# Changing a minibinder against diphthamide biosynthesis protein 4

Our target is diphthamide biosynthesis protein 4 from Malassezia.

Target sequence: MDHDAYAVLGVEPTDSASVIRAAYLRLARQYHPDKAGASYEAERMQHIVRAYETLYDPASRAAYDQRRRQGRAEIRVAETVSVDDMDMDEDTMQFVYPCRCGQMYAVAADAIVQGTRYVACAGCSETIHIMLDDEA

Starting binder: MLKLDSNWYLEKMVKIRQKGKIIYLVSMRYMPKGGEPTPIAIIKEEDGKFKLSLASKKEIKKLPKKMAEDMKKFLKALIEVLENQ

The predicted pose of the binder on its target:
Amino acid sequence: MDHDAYAVLGVEPTDSASVIRAAYLRLARQYHPDKAGASYEAERMQHIVRAYETLYDPASRAAYDQRRRQGRAEIRVAETVSVDDMDMDEDTMQFVYPCRCGQMYAVAADAIVQGTRYVACAGCSETIHIMLDDEA
Amino acid sequence: MLKLDSNWYLEKMVKIRQKGKIIYLVSMRYMPKGGEPTPIAIIKEEDGKFKLSLASKKEIKKLPKKMAEDMKKFLKALIEVLENQ
């Protein structure tokens, strides 16, 4: 099991189907193969499609969740980051955080509202988990 | 759902802490629904006061002037509700 389906889409296992669908559509636009050209981007899009195929159907999702609880699918997360520690790019309305590769993690404010909590770096594909403070 | 004298309505609101300040990420939608991504506004709390810090400028610039003015009215009303809680 290479990647957790929820982590691939940047969502929580408790997120609703509509949140999962919104995350899929946003990622599909970002990694559209027409303009990417690179095999790395095509492979990543492949993972995004497979993750959504697992999670969009309620029965498939339930079976996946049961296997996940028993097998404990490993989520590769470089760091847990509070939004409190992120900067905001006002031009793009995204929260940003530096990656060790020298590029940035970026998550749209809209994505946060819709339930996105896992963000991959565009440069190296390392993933962070975004934490919201209850008091915030 | 918050009811205001506006064609905009509150879709979802998330309260978070960002750089030590309390902010609200506000998703809103216009009636009738368009089905596209909704505009986001950010409301910042400072010293017990709430004010609009940011709004989705790209999406707002594409709105008809009346619709954008109605959105500002909706956001002002939402801020008043937040201040009275």
């Amino acid at each position: 099991m290479d990647h957790d389906a929820y982590a691939v889409l940047g969502v929580e296992p408790t997120d609703s189907a509509s949140v999962i669908r919104a995350a899929y559509l946003r990622l599909a636009r970002q990694y559209h193969p027409d303009k990417a050209g690179a095999s790395y981007e095509a492979e990543r899009m492949q993972h995004i499609v497979r993750a959504y195929e697992t999670l969009y159907d309620p029965a498939s999702r339930a079976a996946y969740d049961q296997r996940r609880r028993q097998g404990r699918a490993e989520i590769r997360v470089a760091e847990t980051v509070s939004v409190d520690d992120m900067d905001m790019d006002e031009d793009t309305m995204q929260f940003v955080y530096p990656c060790r590769c020298g590029q940035m993690y970026a998550v749209a404010a809209d994505a946060i509202v819709q339930g996105t909590r896992y963000v991959a770096c565009a440069g190296c594909s390392e993933t962070i988990h975004i934490m919201l403070d209850d008091e915030a | 759902m918050l009811k205001l004298d506006s064609n905009w309505y509150l879709e979802k609101m998330v309260k978070i802490r960002q750089k030590g300040k309390i902010i609200y990420l506000v998703s809103m939608r216009y009636m009738p629904k368009g089905g596209e991504p909704t505009p986001i506004a950010i409301i910042k709390e400072e010293d017990g006061k709430f004010k609009l810090s940011l709004a989705s400028k790209k999406e707002i610039k594409k709105l008809p002037k009346k619709m954008a003015e109605d959105m500002k009215k909706f956001l002002k009303a939402l801020i008043e509700v937040l201040e009275n809680q």

Every structure and binding outcome here is a computed estimate, and none has been measured.

## Lys15Leu, Arg17Lys and Ile22Thr

We begin on the binder's first strand, where Lys15 touches the target's Ala136 and Arg17 pairs backbones with its Asp84. Ile22 has no steady partner. Together, these changes probably impair binding severely. No reliable pose emerges to explain why, and the starting binder remains our template, the best design so far.

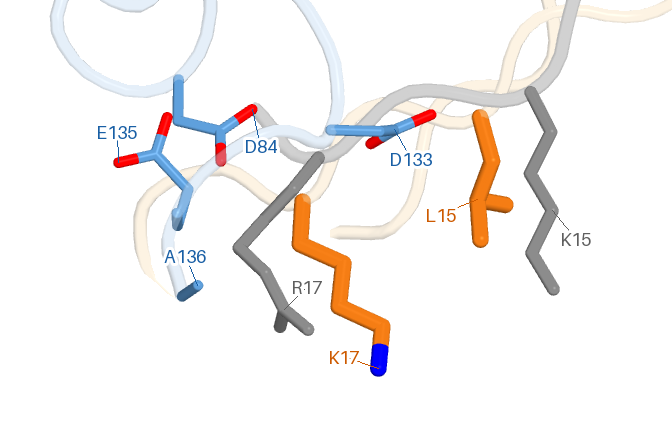
Arg17Lys and Lys15Leu near target Asp84 and Ala136, with old side chains gray, new ones orange and target residues blue. Each close-up shows one of several predicted models, with close polar atoms joined by dashes; the text follows the consensus of the predictions, so the two can differ.

## Lys15Arg, Ile16Leu and Ala55Ser

Beside Lys15, the binder's Ile16 rests against target Val83, Phe95 and Leu132, while Ala55 grazes target Met93. Swapped into the template, these changes boost predicted binding, and we keep them. Leu16 retains only Val83, and Ser55 still grazes Met93. Arg15, however, forms a salt bridge with target Asp134, a plausible source of the gain.

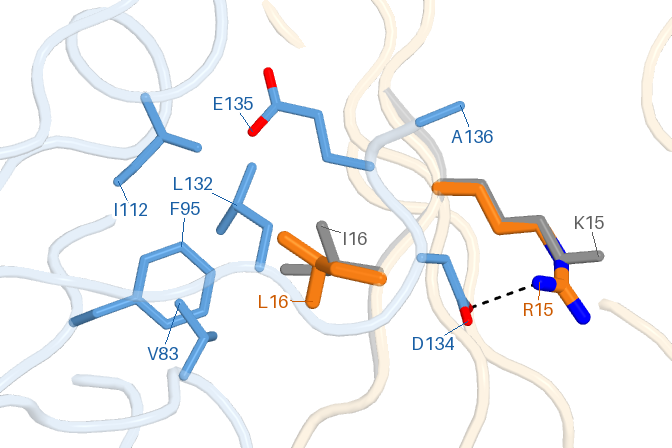
Ile16Leu and Lys15Arg near target Val83, Phe95, Leu132 and Asp134.

## Gly20Leu and Leu25Met

The binder's Gly20 hydrogen-bonds through its backbone to target Asp84, and Leu25 nestles against target Phe95, Ala109, Ile112 and Val113. For this variant, predicted affinity falls sharply. Both positions keep their contacts, though binder Ile23 leaves Phe95. Perhaps the loop needs glycine's flexibility, or methionine fits the patch less snugly.

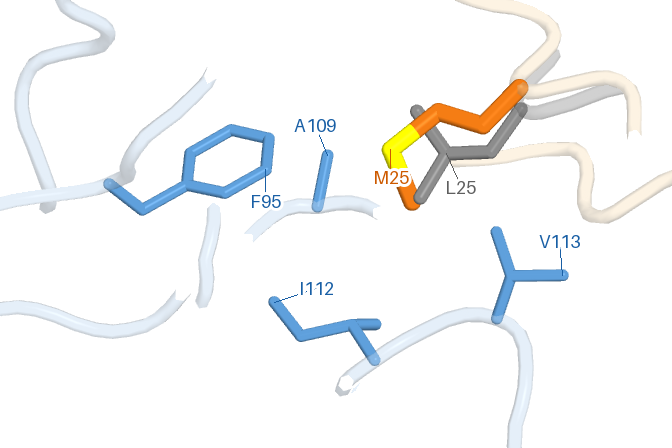
Leu25Met among target Phe95, Ala109, Ile112 and Val113.

## Asp5Gly, Gln18His and Ile40Pro

The binder's Gln18 touches target Val83 and Phe95 and hydrogen-bonds to the Met86 backbone. Ile40 contacts target Met93 and Asp110; Asp5 has no lasting contact. With these changes, the complex is expected to form less readily. His18 keeps glutamine's partners, but Pro40 trades Met93 for Ala109, and binder Lys12 loses a hydrogen bond. Proline may distort the third strand.

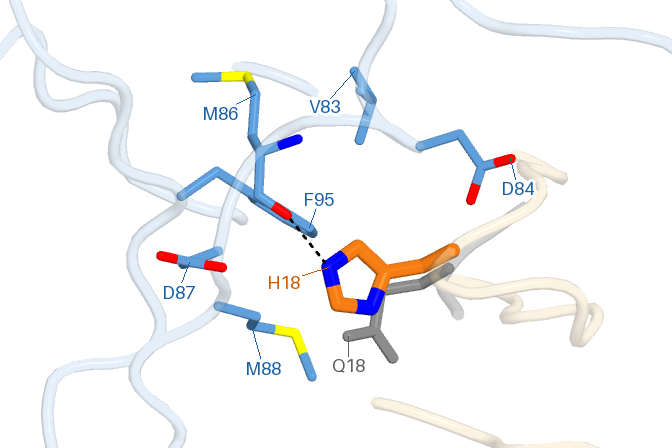
Gln18His near target Val83, Met86 and Phe95, with the old binder laid onto the new pose.

## Leu16Arg, Arg17His and Ile23Val

Here the binder's Leu16, Arg17 and Ile23 meet target Val83, Asp84 and Phe95, respectively. Changing all three probably weakens binding greatly. We get no dependable pose, but placing arginine's charge against a hydrophobic patch could be costly.

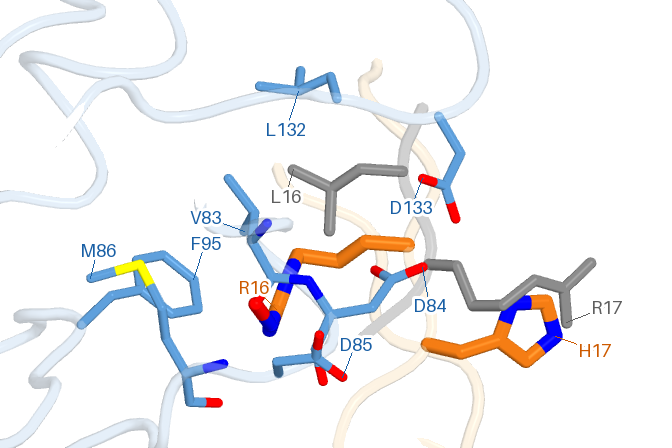
Leu16Arg and Arg17His near target Val83, Asp84 and Phe95.

## Pro37Ala and Leu54Pro

Now to the binder's helix, where Leu54 leans on target Met88 and Glu90. Pro37, in a loop, has no steady partner. In the template, these changes strengthen modelled binding, so both go forward. Pro54 only brushes Glu90, but binder Ser55 now hydrogen-bonds to it, while Lys44 reaches target Met88 and Ile40 target Val113. The benefit may come from neighbors resettling.

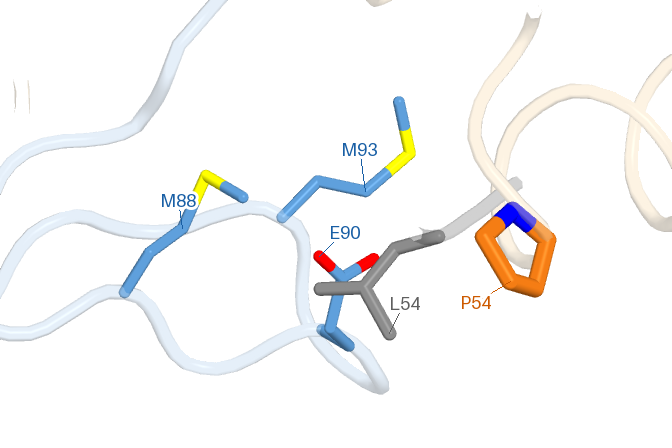
Leu54Pro beside target Met88, Glu90 and Met93.

## Lys12Arg, Val14Ala and Ser55Glu

The binder's Lys12 and Val14 both touch target Val113, and Lys12 hydrogen-bonds to its backbone. Ser55 bonds to target Glu90 and touches Met93. For this variant, computed affinity drops steeply. The pose shifts, Arg12 bonds to target Gln114 instead, and Ala14 stays on Val113. Glu55 puts a negative charge beside Glu90, so repulsion plausibly contributes.

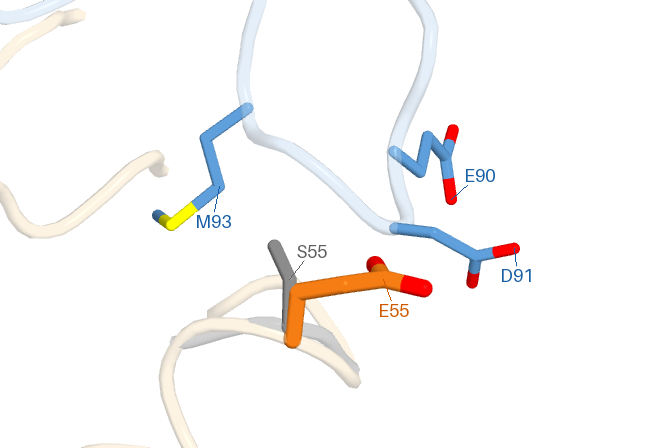
Ser55Glu near target Glu90 and Met93, with the old binder laid onto the new pose.

## Lys12Asp, Arg17Asn and Ile40Val

Recall that binder Lys12 bonds to target Val113, and Arg17 to Asp84. Ile40 now touches target Asp110 and Val113. If the binder takes these changes, the complex is predicted to form less readily. Asp12 loses the hydrogen bond and Val40 loses Val113, while Asn17 keeps its pairing and adds a bond to target Asp133. Shedding positive charge may hurt against this acidic surface.

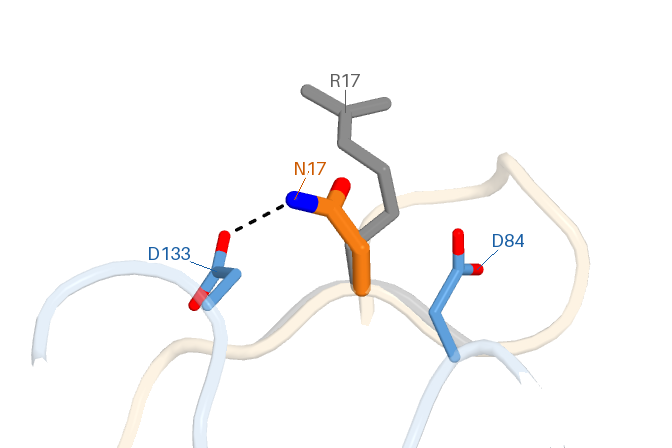
Arg17Asn between target Asp84 and Asp133, with the old binder laid onto the new pose.

## Lys12Leu, Arg17Lys and Leu25Met

We revisit binder Lys12 at target Val113, Arg17 at Asp84, and Leu25 on the patch around Phe95. This combination probably impairs binding heavily. Leucine's side chain cannot hydrogen-bond as lysine's does, but without a trustworthy pose we cannot assign the cause.

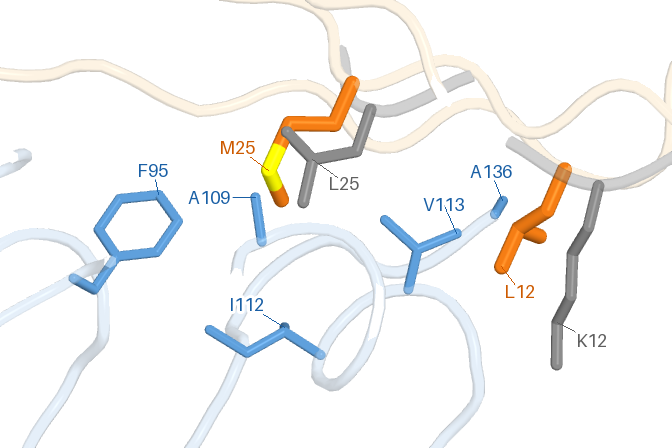
Leu25Met and Lys12Leu near target Phe95, Ile112 and Val113.

## Gln18Arg, Lys19Tyr and Glu59Tyr

Next to Gln18, which sits on target Val83 and Phe95, the binder's Lys19 pairs backbones with target Asp84 and forms a salt bridge with Asp87. Glu59 skims target Met93. Swapped in, these changes greatly reduce predicted binding. Arg18 bonds to the target backbone but leaves Phe95, Tyr19 loses the salt bridge, and Tyr59 finds no partner. Binder positions 17, 19 and 20 all lose backbone bonds to Asp84, suggesting that this anchor loosens.

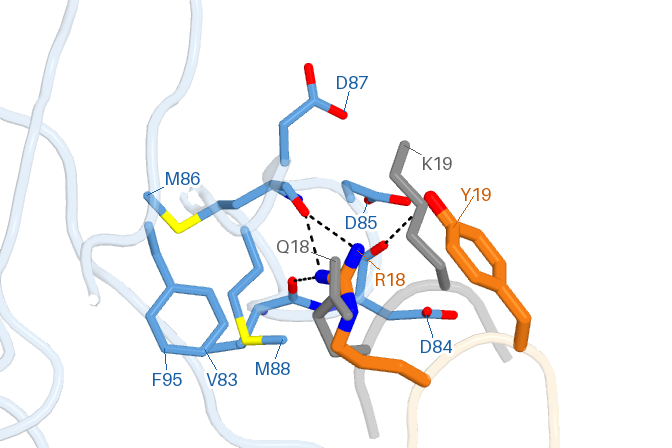
Gln18Arg and Lys19Tyr near target Asp84, Met86, Asp87 and Phe95.

## Lys12Glu, Arg17Ile and Gln18Val

The binder's Lys12, Arg17 and Gln18 hydrogen-bond to the target backbone at Val113, Asp84 and Met86, respectively. For this variant, expected affinity falls a long way. Ile17 keeps its backbone pairing, but Glu12 and Val18 lose their bonds. Those losses, with the more negative charge, could explain the result.

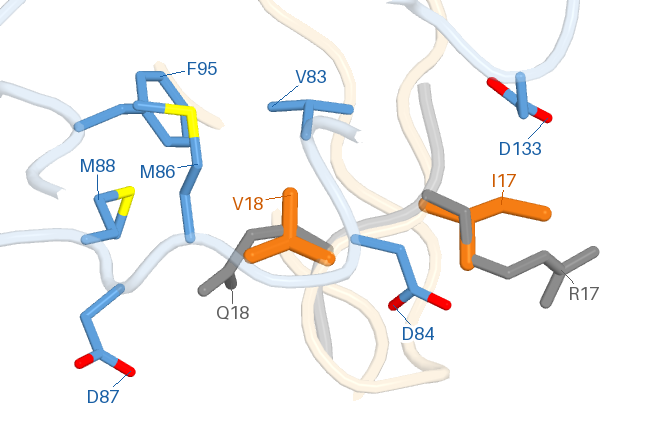
Gln18Val and Arg17Ile near target Asp84, Met86, Phe95 and Asp133.

## Lys21Arg and Ile40Val

The binder's Lys21 has no steady contact, and Ile40 lies against target Asp110 and Val113. With both changes, the modelled complex forms about as readily, and we keep the template. Arg21 stays unengaged and Val40 loses Val113. That contact seems dispensable, pointing to positions 12 and 17 in the earlier Ile40Val variant.

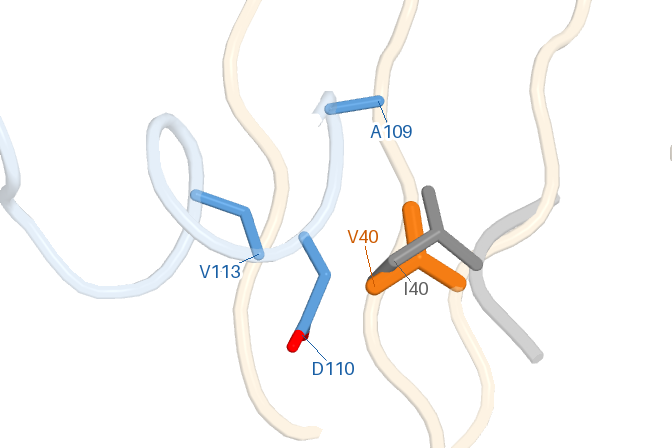
Ile40Val near target Ala109, Asp110 and Val113.

## Val14Tyr and Pro54Arg

Binder Val14 touches target Val113, while Pro54 brushes target Glu90. Changing both probably impairs binding. Tyr14 adds target Leu132, and Arg54 gains a salt bridge with target Asp91. Yet the Arg15 salt bridge and Ser55 hydrogen bond disappear, so the new contacts may cost more than they bring.

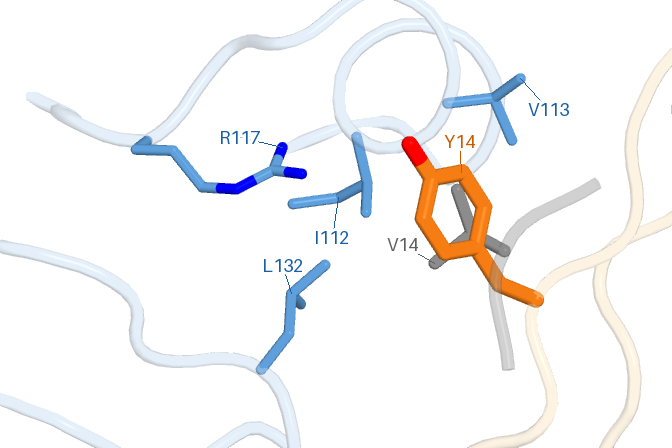
Val14Tyr near target Val113 and Leu132.

## Leu16Pro and Lys19Ile

In this template, binder Leu16 touches target Val83 and Leu132, and Lys19 holds target Asp84 and Asp87. Swapped in, the changes badly impair computed binding. No convincing pose appears, though proline could disrupt the strand and isoleucine cannot make a salt bridge.

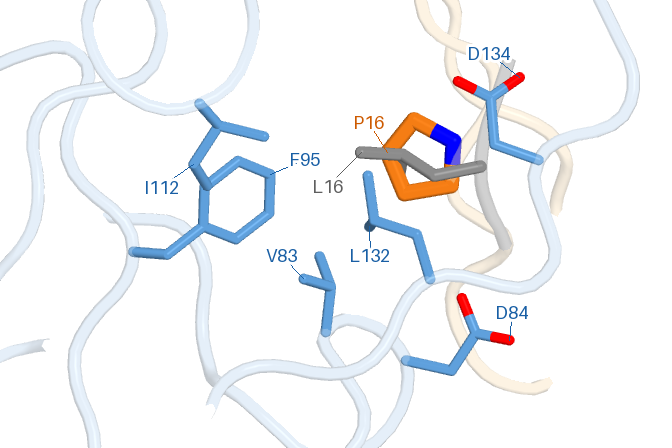
Leu16Pro near target Val83 and Leu132.

## Leu16Ile and Lys19Val

Consider the same binder positions, facing target Val83 and Leu132, and Asp84 and Asp87. For this variant, predicted affinity falls sharply. The pose is again uncertain. Since the starting binder accommodates Ile16, losing Lys19 is the likelier cause.

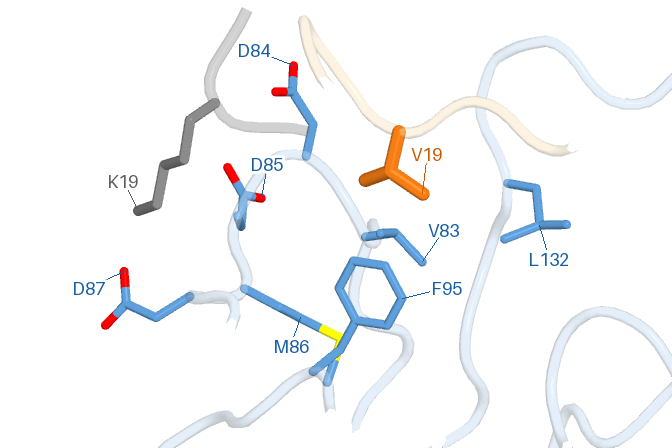
Lys19Val near target Asp84 and Asp87, with the variant laid onto the earlier design's pose.

## Gln18Asn, Lys44Glu and Lys58Arg

Binder Gln18 contacts target Val83, Met86 and Phe95. Lys44 touches target Met88 and forms a salt bridge with Glu90, and Lys58 grazes target Asp91. With these changes, the complex is expected to form more readily, giving us a new template. Asn18 bonds to the backbones of both Val83 and Met86 while keeping Phe95, and Arg58 bonds to the Glu90 backbone. These additions may outweigh placing Glu44 near Glu90's like charge.

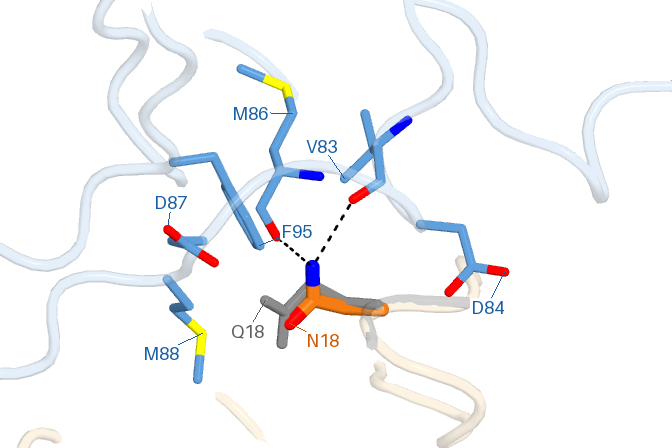
Gln18Asn near target Val83, Met86 and Phe95.

## Asn18Ser and Ile42Val

Binder Asn18 holds those three partners, while Ile42 rests on target Met88 and Met93. Shortening both probably impairs binding severely. Ser18 keeps only its Met86 bond, and Val42 only Met88. The smaller side chains may lack the necessary reach.

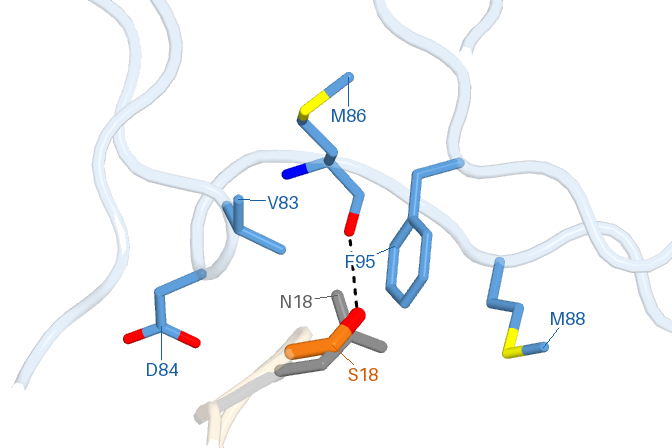
Asn18Ser near target Val83, Met86 and Phe95.

## Val14Lys, Arg15Ala and Gly20Leu

The binder's Val14, Arg15 and Gly20 engage target Val113, Asp134 and Asp84, respectively. Put into the template, these changes greatly weaken modelled binding. No reliable pose remains. Alanine cannot keep the salt bridge, but either companion change could matter too.

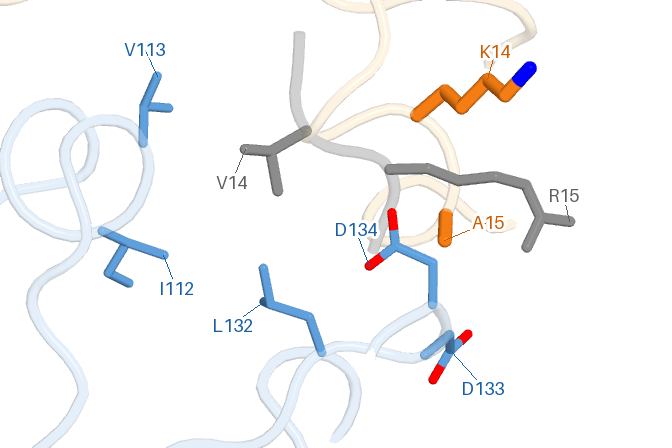
Arg15Ala and Val14Lys near target Asp134 and Val113.

## Arg15Lys, Met31Pro and Glu44Lys

Binder Arg15 bridges to target Asp134, Glu44 sits near target Glu90, and Met31 has no steady partner. For this variant, predicted affinity stays roughly level, and the template stands. Lys15 touches Asp134 without a salt bridge, while Lys44 regains Met88 and its bridge to Glu90. Gain and loss may cancel.

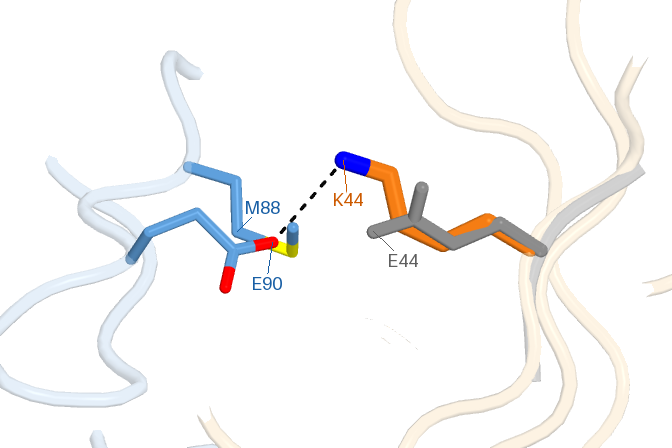
Glu44Lys beside target Met88 and Glu90.

## What the predictions favor

Our best design carries Lys15Arg, Ile16Leu, Gln18Asn, Pro37Ala, Lys44Glu, Leu54Pro, Ala55Ser and Lys58Arg. It has a confidently modelled interface and is predicted to bind far better than the starting binder.

Final sequence: MLKLDSNWYLEKMVRLRNKGKIIYLVSMRYMPKGGEATPIAIIEEEDGKFKLSPSSKREIKKLPKKMAEDMKKFLKALIEVLENQ

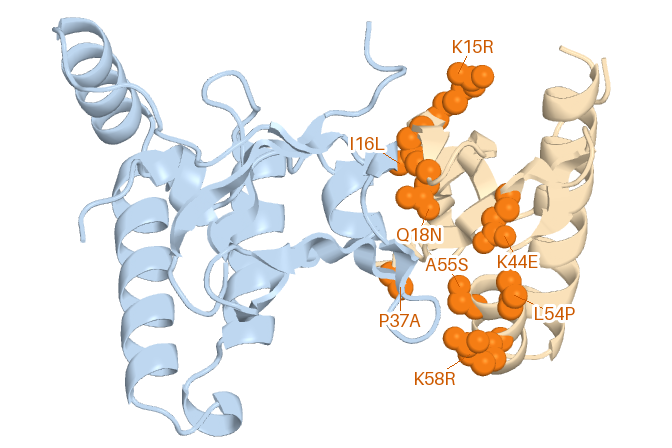
The final complex, with the target pale blue, the binder pale orange and side chains that differ from the start as orange spheres.

So what does this target want? Because the changes come in groups, each preference is an inference. The predictions favor binder Arg17, Lys19 and Gly20 holding target Asp84 through their backbones, with Asn18 bonding to the backbone on either side. They favor positive side chains at binder positions 15 and 19 for target Asp134 and Asp87, and Lys12 for the Val113 backbone.

Moderately sized hydrophobic side chains suit binder positions 14, 16, 25 and 42, covering target Val113, Val83, Phe95 and the methionines at 88 and 93. Around target Glu90, the models favor hydrogen bonds from binder Ser55 and Arg58, with Pro54 alongside. Position 40 tolerates valine, and position 44 appears in leading variants with either charge.

The predictions argue against replacing the binder's Lys12, Arg17, Lys19 or Gly20, putting proline in the strands at 16 or 40, shrinking 18 and 42 together, or placing an acid at 55 beside the target's Glu90.